# Mutating an antibody Fv against an MmcQ/YjbR family protein

The target was an MmcQ/YjbR family DNA-binding protein from Mycetocola.

Target sequence: MSTLDHAQYAHWDAVACALPGADATYPFGPDARVFRVLGKMFGMISEARSPLWLTLKVDPVRGDLLCRDFPAITPGYHMNKRHWITVVLDESVPPDLIEDLIVEAHERAAAGLTRADRIRLAALAGED

Starting Fv, numbered sequentially along each chain: VH: EVTLKESGPALVKPTQTLTLTCTFSGFKLSKPLTLVGWIRQPPGKALEWLANIRHSVSKFYNPSLKNRLTISKDTSKNQVVLTMTNMDPVDTATYYCARVYLLVIDVWGQGTMVTVSS VL: DIQMTQSPSSLSASVGDRVTITCLASEDIDSELAWYQQKPGKAPKLLIYAADTLESGVPSRFSGSGSGTDYTLTISSLQPEDFATYYCQQYYSYPWTFGGGTKVEIK

Folding the sequences together gives this model.
Amino acid sequence: MSTLDHAQYAHWDAVACALPGADATYPFGPDARVFRVLGKMFGMISEARSPLWLTLKVDPVRGDLLCRDFPAITPGYHMNKRHWITVVLDESVPPDLIEDLIVEAHERAAAGLTRADRIRLAALAGED
Amino acid sequence: EVTLKESGPALVKPTQTLTLTCTFSGFKLSKPLTLVGWIRQPPGKALEWLANIRHSVSKFYNPSLKNRLTISKDTSKNQVVLTMTNMDPVDTATYYCARVYLLVIDVWGQGTMVTVSS
Amino acid sequence: DIQMTQSPSSLSASVGDRVTITCLASEDIDSELAWYQQKPGKAPKLLIYAADTLESGVPSRFSGSGSGTDYTLTISSLQPEDFATYYCQQYYSYPWTFGGGTKVEIK
């Protein structure tokens, strides 16, 4: 990985893994780091790409607008009836937007949790 | 206990700008998975979603009203503010603020009736 | 925009009756659907989310079912306090949209 790729990886991995109930694993082999919230996938870093790709779950309408507005954002893998986007981590997309997209992805995946897991997630998020 | 309360004028003239404040307690907007939203209901009619806001920069608007709506927050005061420009008699409705958790509207304020009339 | 078509628009039923309200989405919403109860002069109250999951404190006579585009709210034994208007709402995609409502009147 390039110096840019190392910095992008470290930053966005930390943001994703800091979210309540989040973890990261390699279910598809060493080049695809998958982020899950209590077992539900919300994102993935494609480590074999340079610049790196960050694929995120997204609201369908928001995803369409993002793809129109940003050359570095394209439609992601079609995993189900929910939309996915891929963000090329080339610094052309504002960091504040990427952070919001990671938070939104985590939220949309968590909305599909069972009642028991929603309760567990609330406890992990704290009551402050 | 989670509560939300809407405040603002009961009567607005056509073309004026409406400003509504939602004051909430029992949660912080900075909590993960949390938004505050606005919904309205014209008398005897169905509910209409207007806007959502979260702690970060993200704001979501009903596109049929996007040019007229602005949502903002003051997290230190536990307040969210909705501004709607160019009011018309068809905008007469009860306006609700609500907590959204995991994309579900789970707690509603009592609502405030706004009448738009000459 | 996802249109939510709710039926019937109104109904009358006796205490103890089984009541069924339907909600049709214009496209698949993956069970991301909520049901609300609204009594006259009051704010809506969440009954059900995720199509079939009962909100805490809601009586067990309320249940939700369905998938894809077709969703149903059922009241297994109607009570006098269930006089209200009921709304479905999808949260699958922005803008969030509500059904037109079903007014339930007790005979």
């Amino acid at each position: 990985m390039s110096t840019l790729d190392h910095a992008q990886y470290a930053h966005w991995d930390a943001v994703a893994c800091a979210l309540p109930g989040a973890d990261a694993t390699y279910p598809f082999g060493p080049d695809a780091r998958v982020f899950r919230v209590l077992g539900k996938m919300f994102g993935m870093i494609s480590e074999a790409r340079s610049p790196l790709w960050l694929t995120l779950k997204v609201d369908p309408v928001r995803g369409d607008l993002l793809c129109r507005d940003f050359p570095a954002i394209t439609p992601g893998y079609h995993m189900n009836k929910r939309h996915w986007i891929t963000v090329v981590l080339d610094e052309s997309v504002p960091p504040d937007l990427i952070e919001d997209l990671i938070v939104e992805a985590h939220e949309r995946a968590a909305a599909g949790l069972t009642r028991a897991d929603r309760i567990r997630l609330a406890a992990l998020a704290g009551e402050d | 206990e989670v509560t939300l309360k809407e405040s603002g004028p009961a009567l607005v003239k056509p073309t004026q700008t409406l400003t509504l404040t939602c004051t909430f307690s029992g949660f912080k907007l900075s909590k993960p998975l949390t938004l505050v939203g606005w919904i309205r209901q014209p008398p005897g009619k169905a509910l209409e979603w207007l806007a959502n806001i979260r702690h970060s920069v993200s704001k979501f608007y009903n596109p049929s009203l996007k040019n007229r709506l602005t949502i903002s927050k003051d997290t230190s005061k536990n307040q969210v503010v909705l501004t709607m420009t160019n009011m018309d008699p068809v905008d007469t409705a009860t306006y609700y603020c609500a907590r959204v958790y995991l994309l579900v509207i789970d707690v509603w304020g009592q609502g405030t009736m706004v009448t738009v009339s000459s | 925009d996802i249109q939510m078509t709710q039926s019937p628009s109104s109904l009358s039923a006796s205490v103890g009756d089984r009541v069924t309200i339907t909600c049709l989405a214009s496209e698949d919403i993956d069970s991301e659907l909520a049901w609300y109860q609204q009594k006259p002069g009051k704010a809506p109250k969440l009954l059900i989310y995720a199509a079939d999951t009962l909100e805490s404190g809601v009586p067990s006579r309320f249940s939700g079912s369905g998938s894809g585009t077709d969703y149903t709210l059922t009241i297994s034994s109607l009570q006098p306090e269930d006089f209200a208007t009921y709304y479905c709402q999808q949260y699958y995609s922005y803008p969030w949209t509500f059904g037109g409502g079903t007014k339930v009147e007790i005979k």

All structures and outcomes here were predicted by computation, not measured.

## The CDR2 loops and neighboring positions

Step 1 made light-chain T53N, where the threonine had rested against target Arg115. The predicted effect was neutral, and the starting design was retained. The asparagine only grazed Arg115, suggesting that the original packing contributed little.

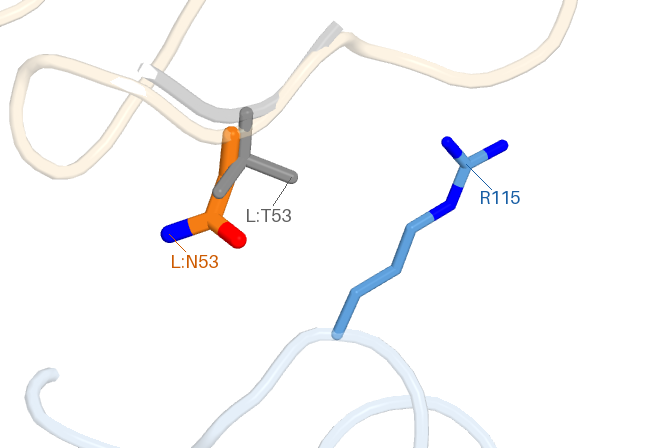
Light-chain T53N beside target Arg115, with the old side chain in gray, the new one in orange and the target residue in blue. The close-ups each come from a single predicted structure, whose polar contacts are dashed; the discussion ignores those that don't recur across predictions.

In step 2, heavy-chain R54L replaced an arginine that formed a salt bridge with target Glu107. The calculation strongly disfavored it, and it was dropped. Leucine lay against target Glu104 but could not pair with either glutamate, so this acidic surface probably needed a positive partner.

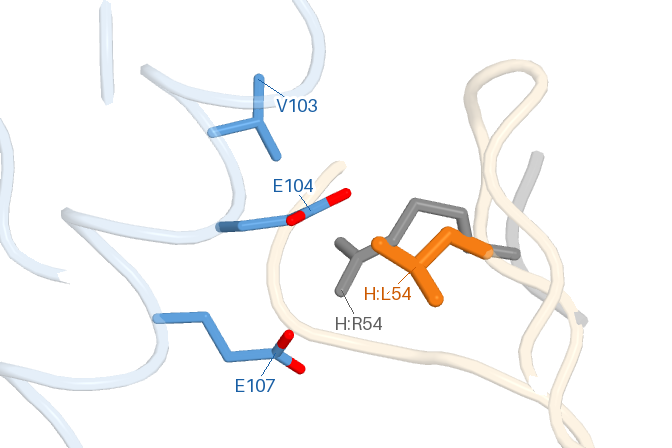
Heavy-chain R54L with target Val103, Glu104 and Glu107.

Step 3 combined heavy-chain V57W with light-chain S56R+Y91M. The old residues had only brushed target Asp100, Arg115 and Arg108, respectively. The set was predicted to impair binding and was discarded. Neither the tryptophan nor the new arginine found a stable contact, the methionine stayed marginal, and heavy-chain Ser58 lost its backbone hydrogen bond to target Asp100. No single mutation could be blamed.

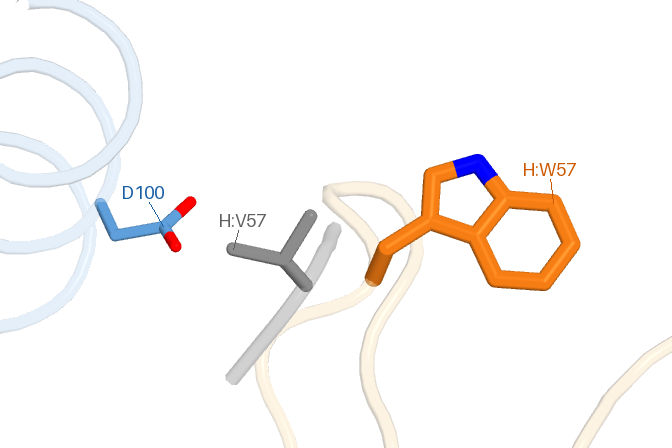
Heavy-chain V57W near target Asp100.

## Heavy-chain CDR1

Step 4 introduced heavy-chain K31T. The lysine had hydrogen-bonded to the backbone of target Gly126 and Glu127 and leaned on Asp128. The predicted effect was negative, so lysine stayed. Threonine made no lasting contact, probably being too short to reach the target's acidic C-terminal tail.

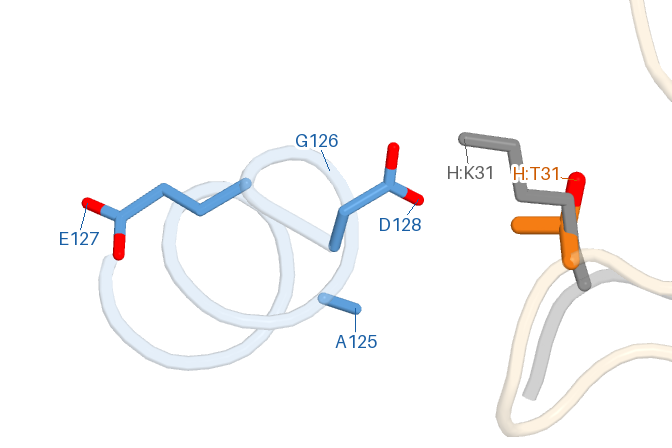
Heavy-chain K31T with target Ala125, Gly126, Glu127 and Asp128.

Heavy-chain P32V, in step 5, changed a proline that sat against target Pro20. The calculation favored it, and the variant became the best design so far. Valine kept that contact and added target Leu19 and Val103, while heavy-chain Leu102 picked up target Ala111. Better coverage of nonpolar surface plausibly outweighed two losses: the backbone bond from heavy-chain Ser58 to target Asp100, and the packing of light-chain Thr53 on target Arg115.

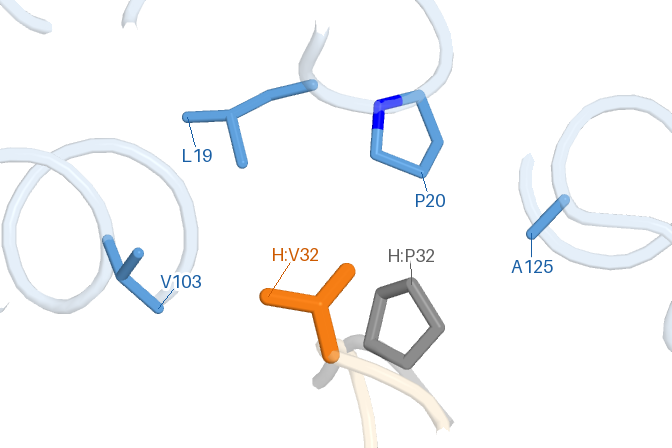
Heavy-chain P32V with target Leu19, Pro20 and Val103.

## Around target Glu107 and Arg108

Step 6 tested light-chain Y92F. The tyrosine had packed against target Pro60 and His83, hydrogen-bonded to His83, and bonded through its backbone to target Arg108. Predicted binding was essentially unchanged, and the mutation was not adopted. Phenylalanine preserved everything except the hydrogen bond to His83, so the hydroxyl appeared dispensable.

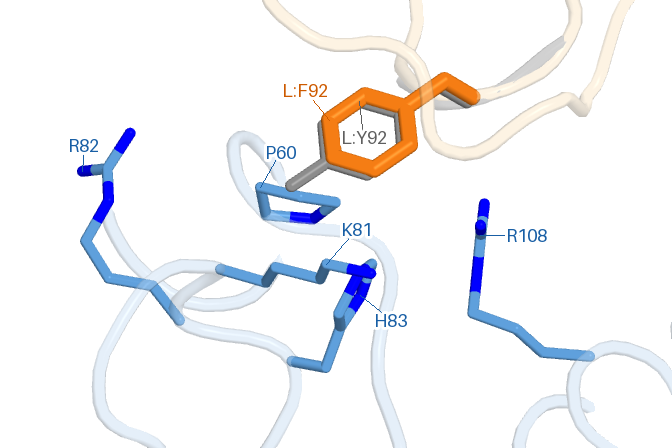
Light-chain Y92F with target Pro60, His83 and Arg108.

Step 7 joined heavy-chain L102Y to light-chain E32Y+S93W. The leucine had nestled among target Ala110, Ala111, Arg118 and Leu121, the glutamate had formed a salt bridge with target Arg108, and the serine had touched target Pro60. The predicted effect was strongly negative, and none was kept. The complex could not be modelled reliably, leaving the new contacts unknown. Crowding by three larger rings and loss of the charge pair were both plausible causes.

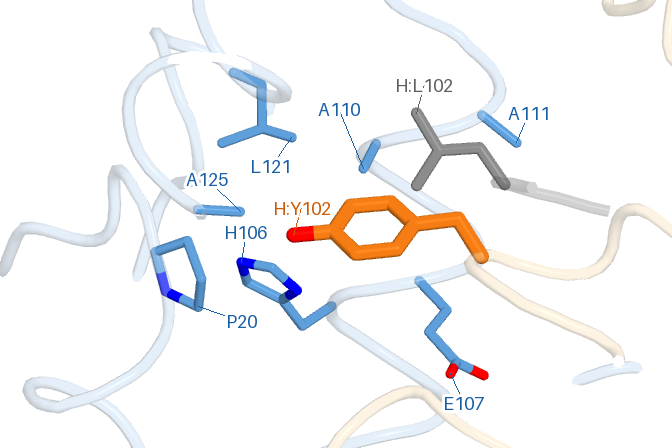
Heavy-chain L102Y with target residues including Ala110, Ala111 and Leu121.

In step 8, heavy-chain R54N+L102Y accompanied light-chain Y91E. The arginine had paired with target Glu107, the leucine had covered the patch around target Ala110, and the tyrosine had skimmed target Arg108. This combination was predicted to impair binding severely and was rejected. Again, no trustworthy arrangement emerged. Removing the arginine might have sufficed, given step 2; L102Y was shared with step 7 but never isolated.

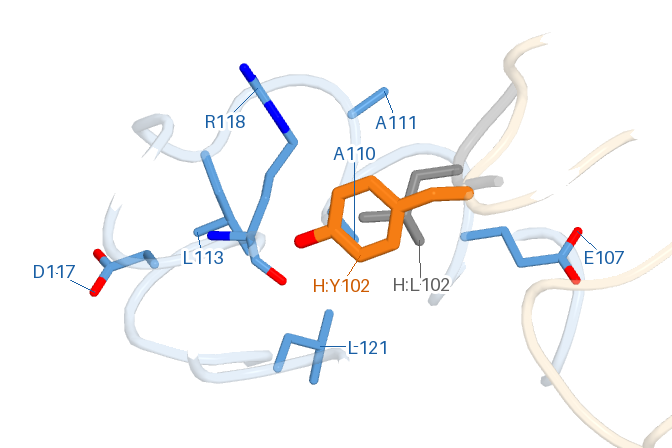
Heavy-chain L102Y with target residues including Glu107, Ala110 and Arg118.

Light-chain S31G, in step 9, altered a serine with no consistent target contact. The calculation was indifferent, and serine remained. Glycine made no contact either, as expected of a position outside the interface.

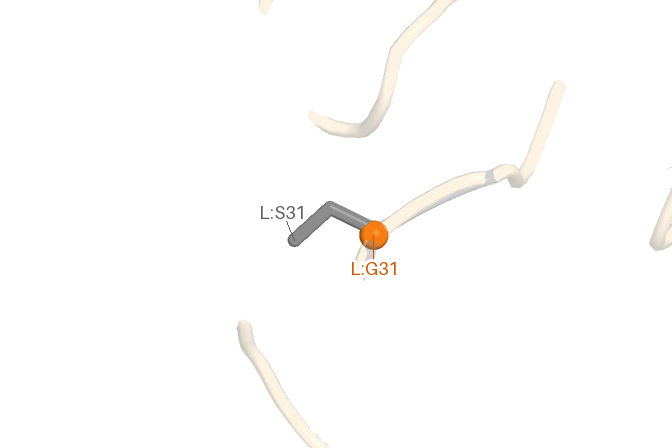
Light-chain S31G, with no target residue near enough to be drawn.

Step 10 made heavy-chain R54H, again replacing the salt-bridge partner of target Glu107. It was heavily disfavored by the calculation, and arginine was retained. Histidine did hydrogen-bond to Glu107, but heavy-chain Ser56 lost its bond to target Asp100. Like leucine and asparagine, histidine is shorter than arginine and usually uncharged, which suggested that a hydrogen bond could not substitute for reach and charge.

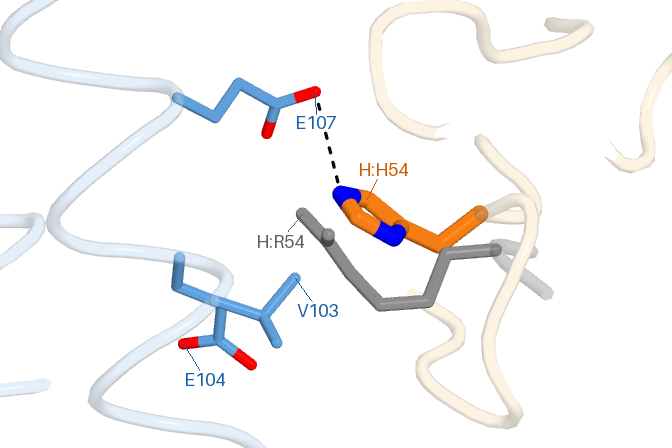
Heavy-chain R54H with target Val103, Glu104 and Glu107.

## The light-chain flank and heavy-chain CDR1

Step 11 applied light-chain Y49V+L54E+Y92H. Framework Tyr49 had lain against target Arg118, and the leucine's backbone had bonded to target Arg115. Light-chain Tyr92 had engaged target Pro60, His83 and Arg108. The set was predicted to impair binding and was left behind. Valine and glutamate scarcely reached their arginines, and the new histidine kept only the backbone bond to Arg108. Heavy-chain contacts also disappeared, including the backbone bond from Tyr101 to target Arg118. Lost aromatic packing was a likely contributor, although the mutations were not separated.

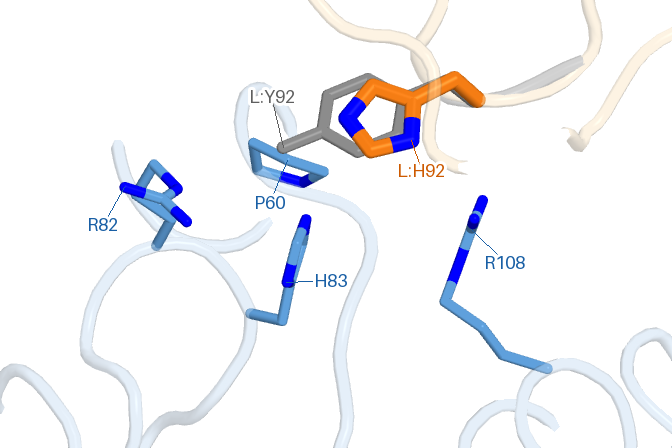
Light-chain Y92H with target Pro60, His83 and Arg108.

In step 12, heavy-chain V32H replaced the valine that touched target Leu19, Pro20 and Val103. The calculation disfavored the change, so valine stayed. Histidine held Leu19 and Pro20 but missed Val103, and heavy-chain Lys31 and Leu33 lost their packing on target Glu127 and Ala125, respectively. A compact, branched hydrocarbon seemed to fit this patch better than either a polar ring or a constrained proline.

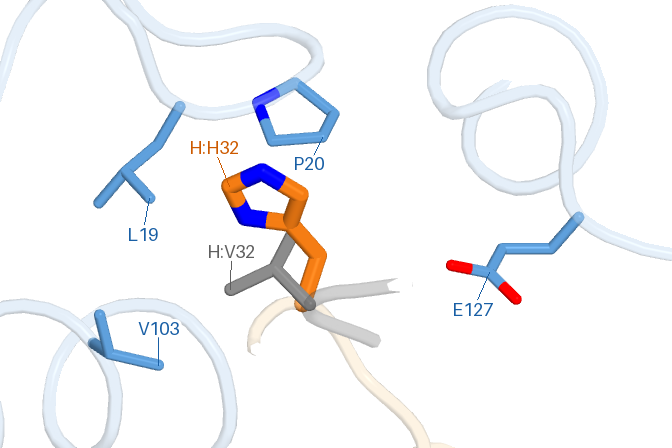
Heavy-chain V32H with target Leu19, Pro20, Val103 and Glu127.

Step 13 brought together heavy-chain L33G+L35Q and light-chain T53N. Heavy-chain Leu33 had packed against target Leu121 and Ala125, while the other leucine and the threonine had only grazed target Glu107 and Arg115, respectively. The predicted effect was positive, and all three entered the best design so far.

The glutamine hydrogen-bonded to target Glu107 and the asparagine to the backbone of target Arg115, whereas glycine gave up the leucine's packing. Heavy-chain Ser58 gained hydrogen bonds to target Arg62 and Asp100, and heavy-chain Lys31 met target Ala125. A polar partner for Glu107 and a more pliable loop may both have helped. T53N alone had been neutral on the starting design, hinting that the heavy-chain pair mattered, but their individual shares remained unknown.

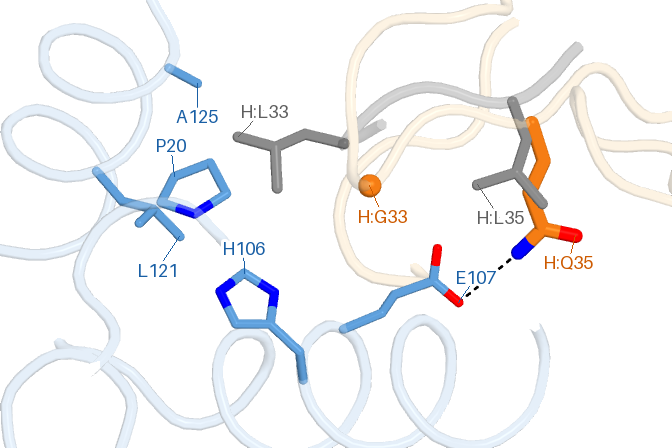
Heavy-chain L33G+L35Q with target Glu107, Leu121 and Ala125.

## Along the target's C-terminal helices

Step 14 made heavy-chain S56G, removing a serine that hydrogen-bonded to target Asp100. The mutation was predicted to improve binding and was carried forward. Glycine hardly touched Asp100, but neighboring heavy-chain Val57 now packed against target Asp96. The added backbone freedom may have let the loop settle more closely on the helix, repaying the lost bond.

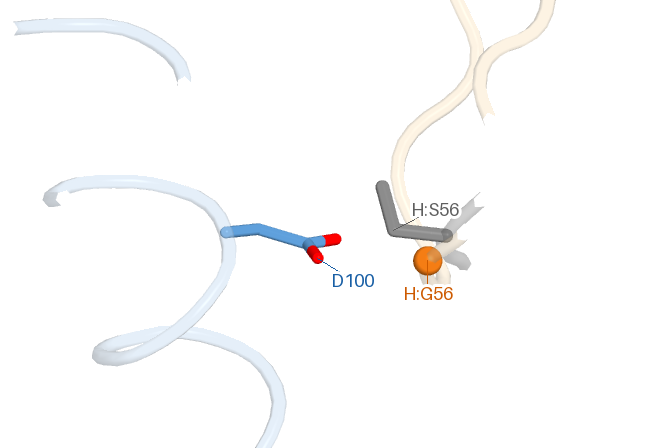
Heavy-chain S56G beside target Asp100.

Step 15 combined heavy-chain G26S+L102F with light-chain Y94R. The glycine had no stable contact, the leucine had touched target Glu107, Ala110 and Arg118, and the tyrosine had both packed on target Asp59 and bonded to it through the backbone. The calculation disfavored the set, and it was dropped. Serine remained out of contact, and the new arginine kept only the backbone bond. Phenylalanine traded target Arg118 for His106 and Leu121, while heavy-chain Leu103 lost target Ala111. Disturbed packing at either site could have outweighed the light chain's new contacts with target Arg108 and Arg115.

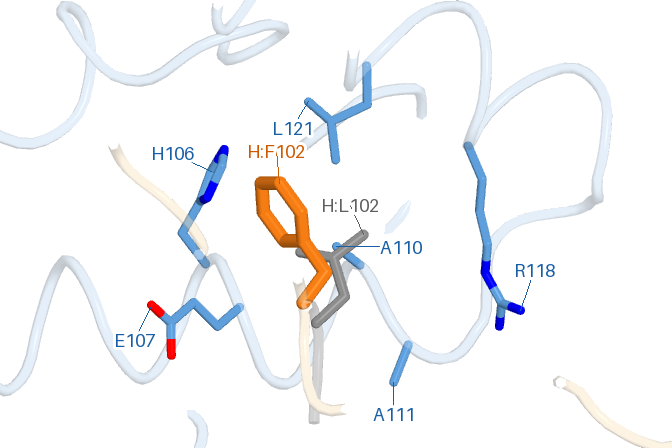
Heavy-chain L102F with target His106, Glu107, Ala110, Ala111, Arg118 and Leu121.

Heavy-chain T34I, in step 16, replaced a threonine in glancing contact with target Glu107. Predicted binding hardly moved, and threonine was kept. Isoleucine was equally peripheral, and added packing between heavy-chain Ser58 and target Asp100 brought no evident benefit.

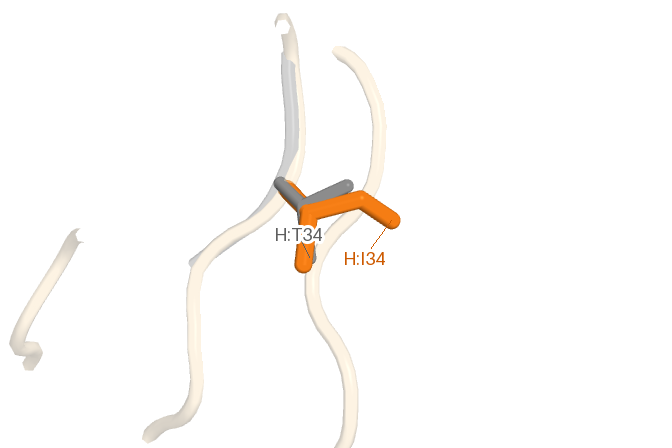
Heavy-chain T34I, with no target residue within drawing distance.

## The interface as a whole

The best design overall came from step 14 and carried heavy-chain P32V+L33G+L35Q+S56G with light-chain T53N. The calculation strongly favored it over the start, and its interface was predicted with confidence.

Final Fv: VH: EVTLKESGPALVKPTQTLTLTCTFSGFKLSKVGTQVGWIRQPPGKALEWLANIRHGVSKFYNPSLKNRLTISKDTSKNQVVLTMTNMDPVDTATYYCARVYLLVIDVWGQGTMVTVSS VL: DIQMTQSPSSLSASVGDRVTITCLASEDIDSELAWYQQKPGKAPKLLIYAADNLESGVPSRFSGSGSGTDYTLTISSLQPEDFATYYCQQYYSYPWTFGGGTKVEIK

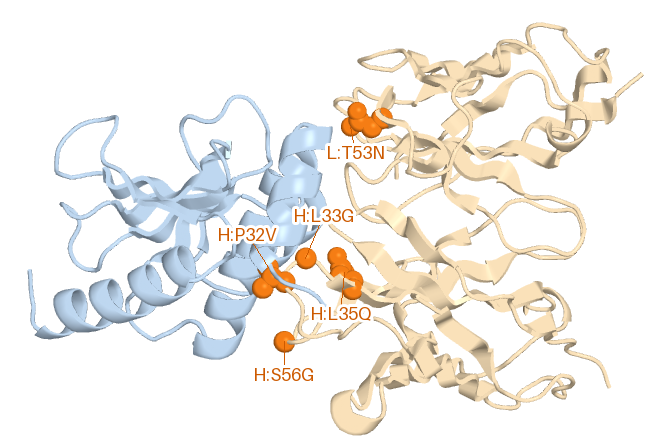
The final complex, with the target in pale blue, the binder in pale orange and side chains that differ from the start as orange spheres.

The predictions favored a binder that met the target's acidic helix with charge and hydrogen bonds. Arginine at heavy-chain position 54 was the clearest requirement. In the final model it paired with target Glu104, while heavy-chain Gln35 bonded to its former partner, Glu107. Heavy-chain Ser58 linked target Arg62, Asp100 and Glu104, and glycine was preferred to serine at nearby position 56.

On nonpolar surfaces, the favored designs used aliphatic side chains: heavy-chain Val32 against target Leu19 and Pro20, and heavy-chain Leu102 and Leu103 around target Ala110 and Ala111. They also retained the salt bridge from light-chain Glu32 to target Arg108, and rings at light-chain positions 49, 92 and 94 against target Arg118, Pro60 and Asp59, respectively. Phenylalanine served about as well as tyrosine at position 92.

The predictions argued against removing the charge of heavy-chain Arg54, placing histidine at heavy-chain position 32, or shortening heavy-chain Lys31 to threonine, although that lysine was not among the final contacts. Aromatic residues at heavy-chain position 102 and replacements of light-chain Glu32, Tyr49 or Tyr94 appeared only in disfavored combinations, so the case for avoiding each was less certain.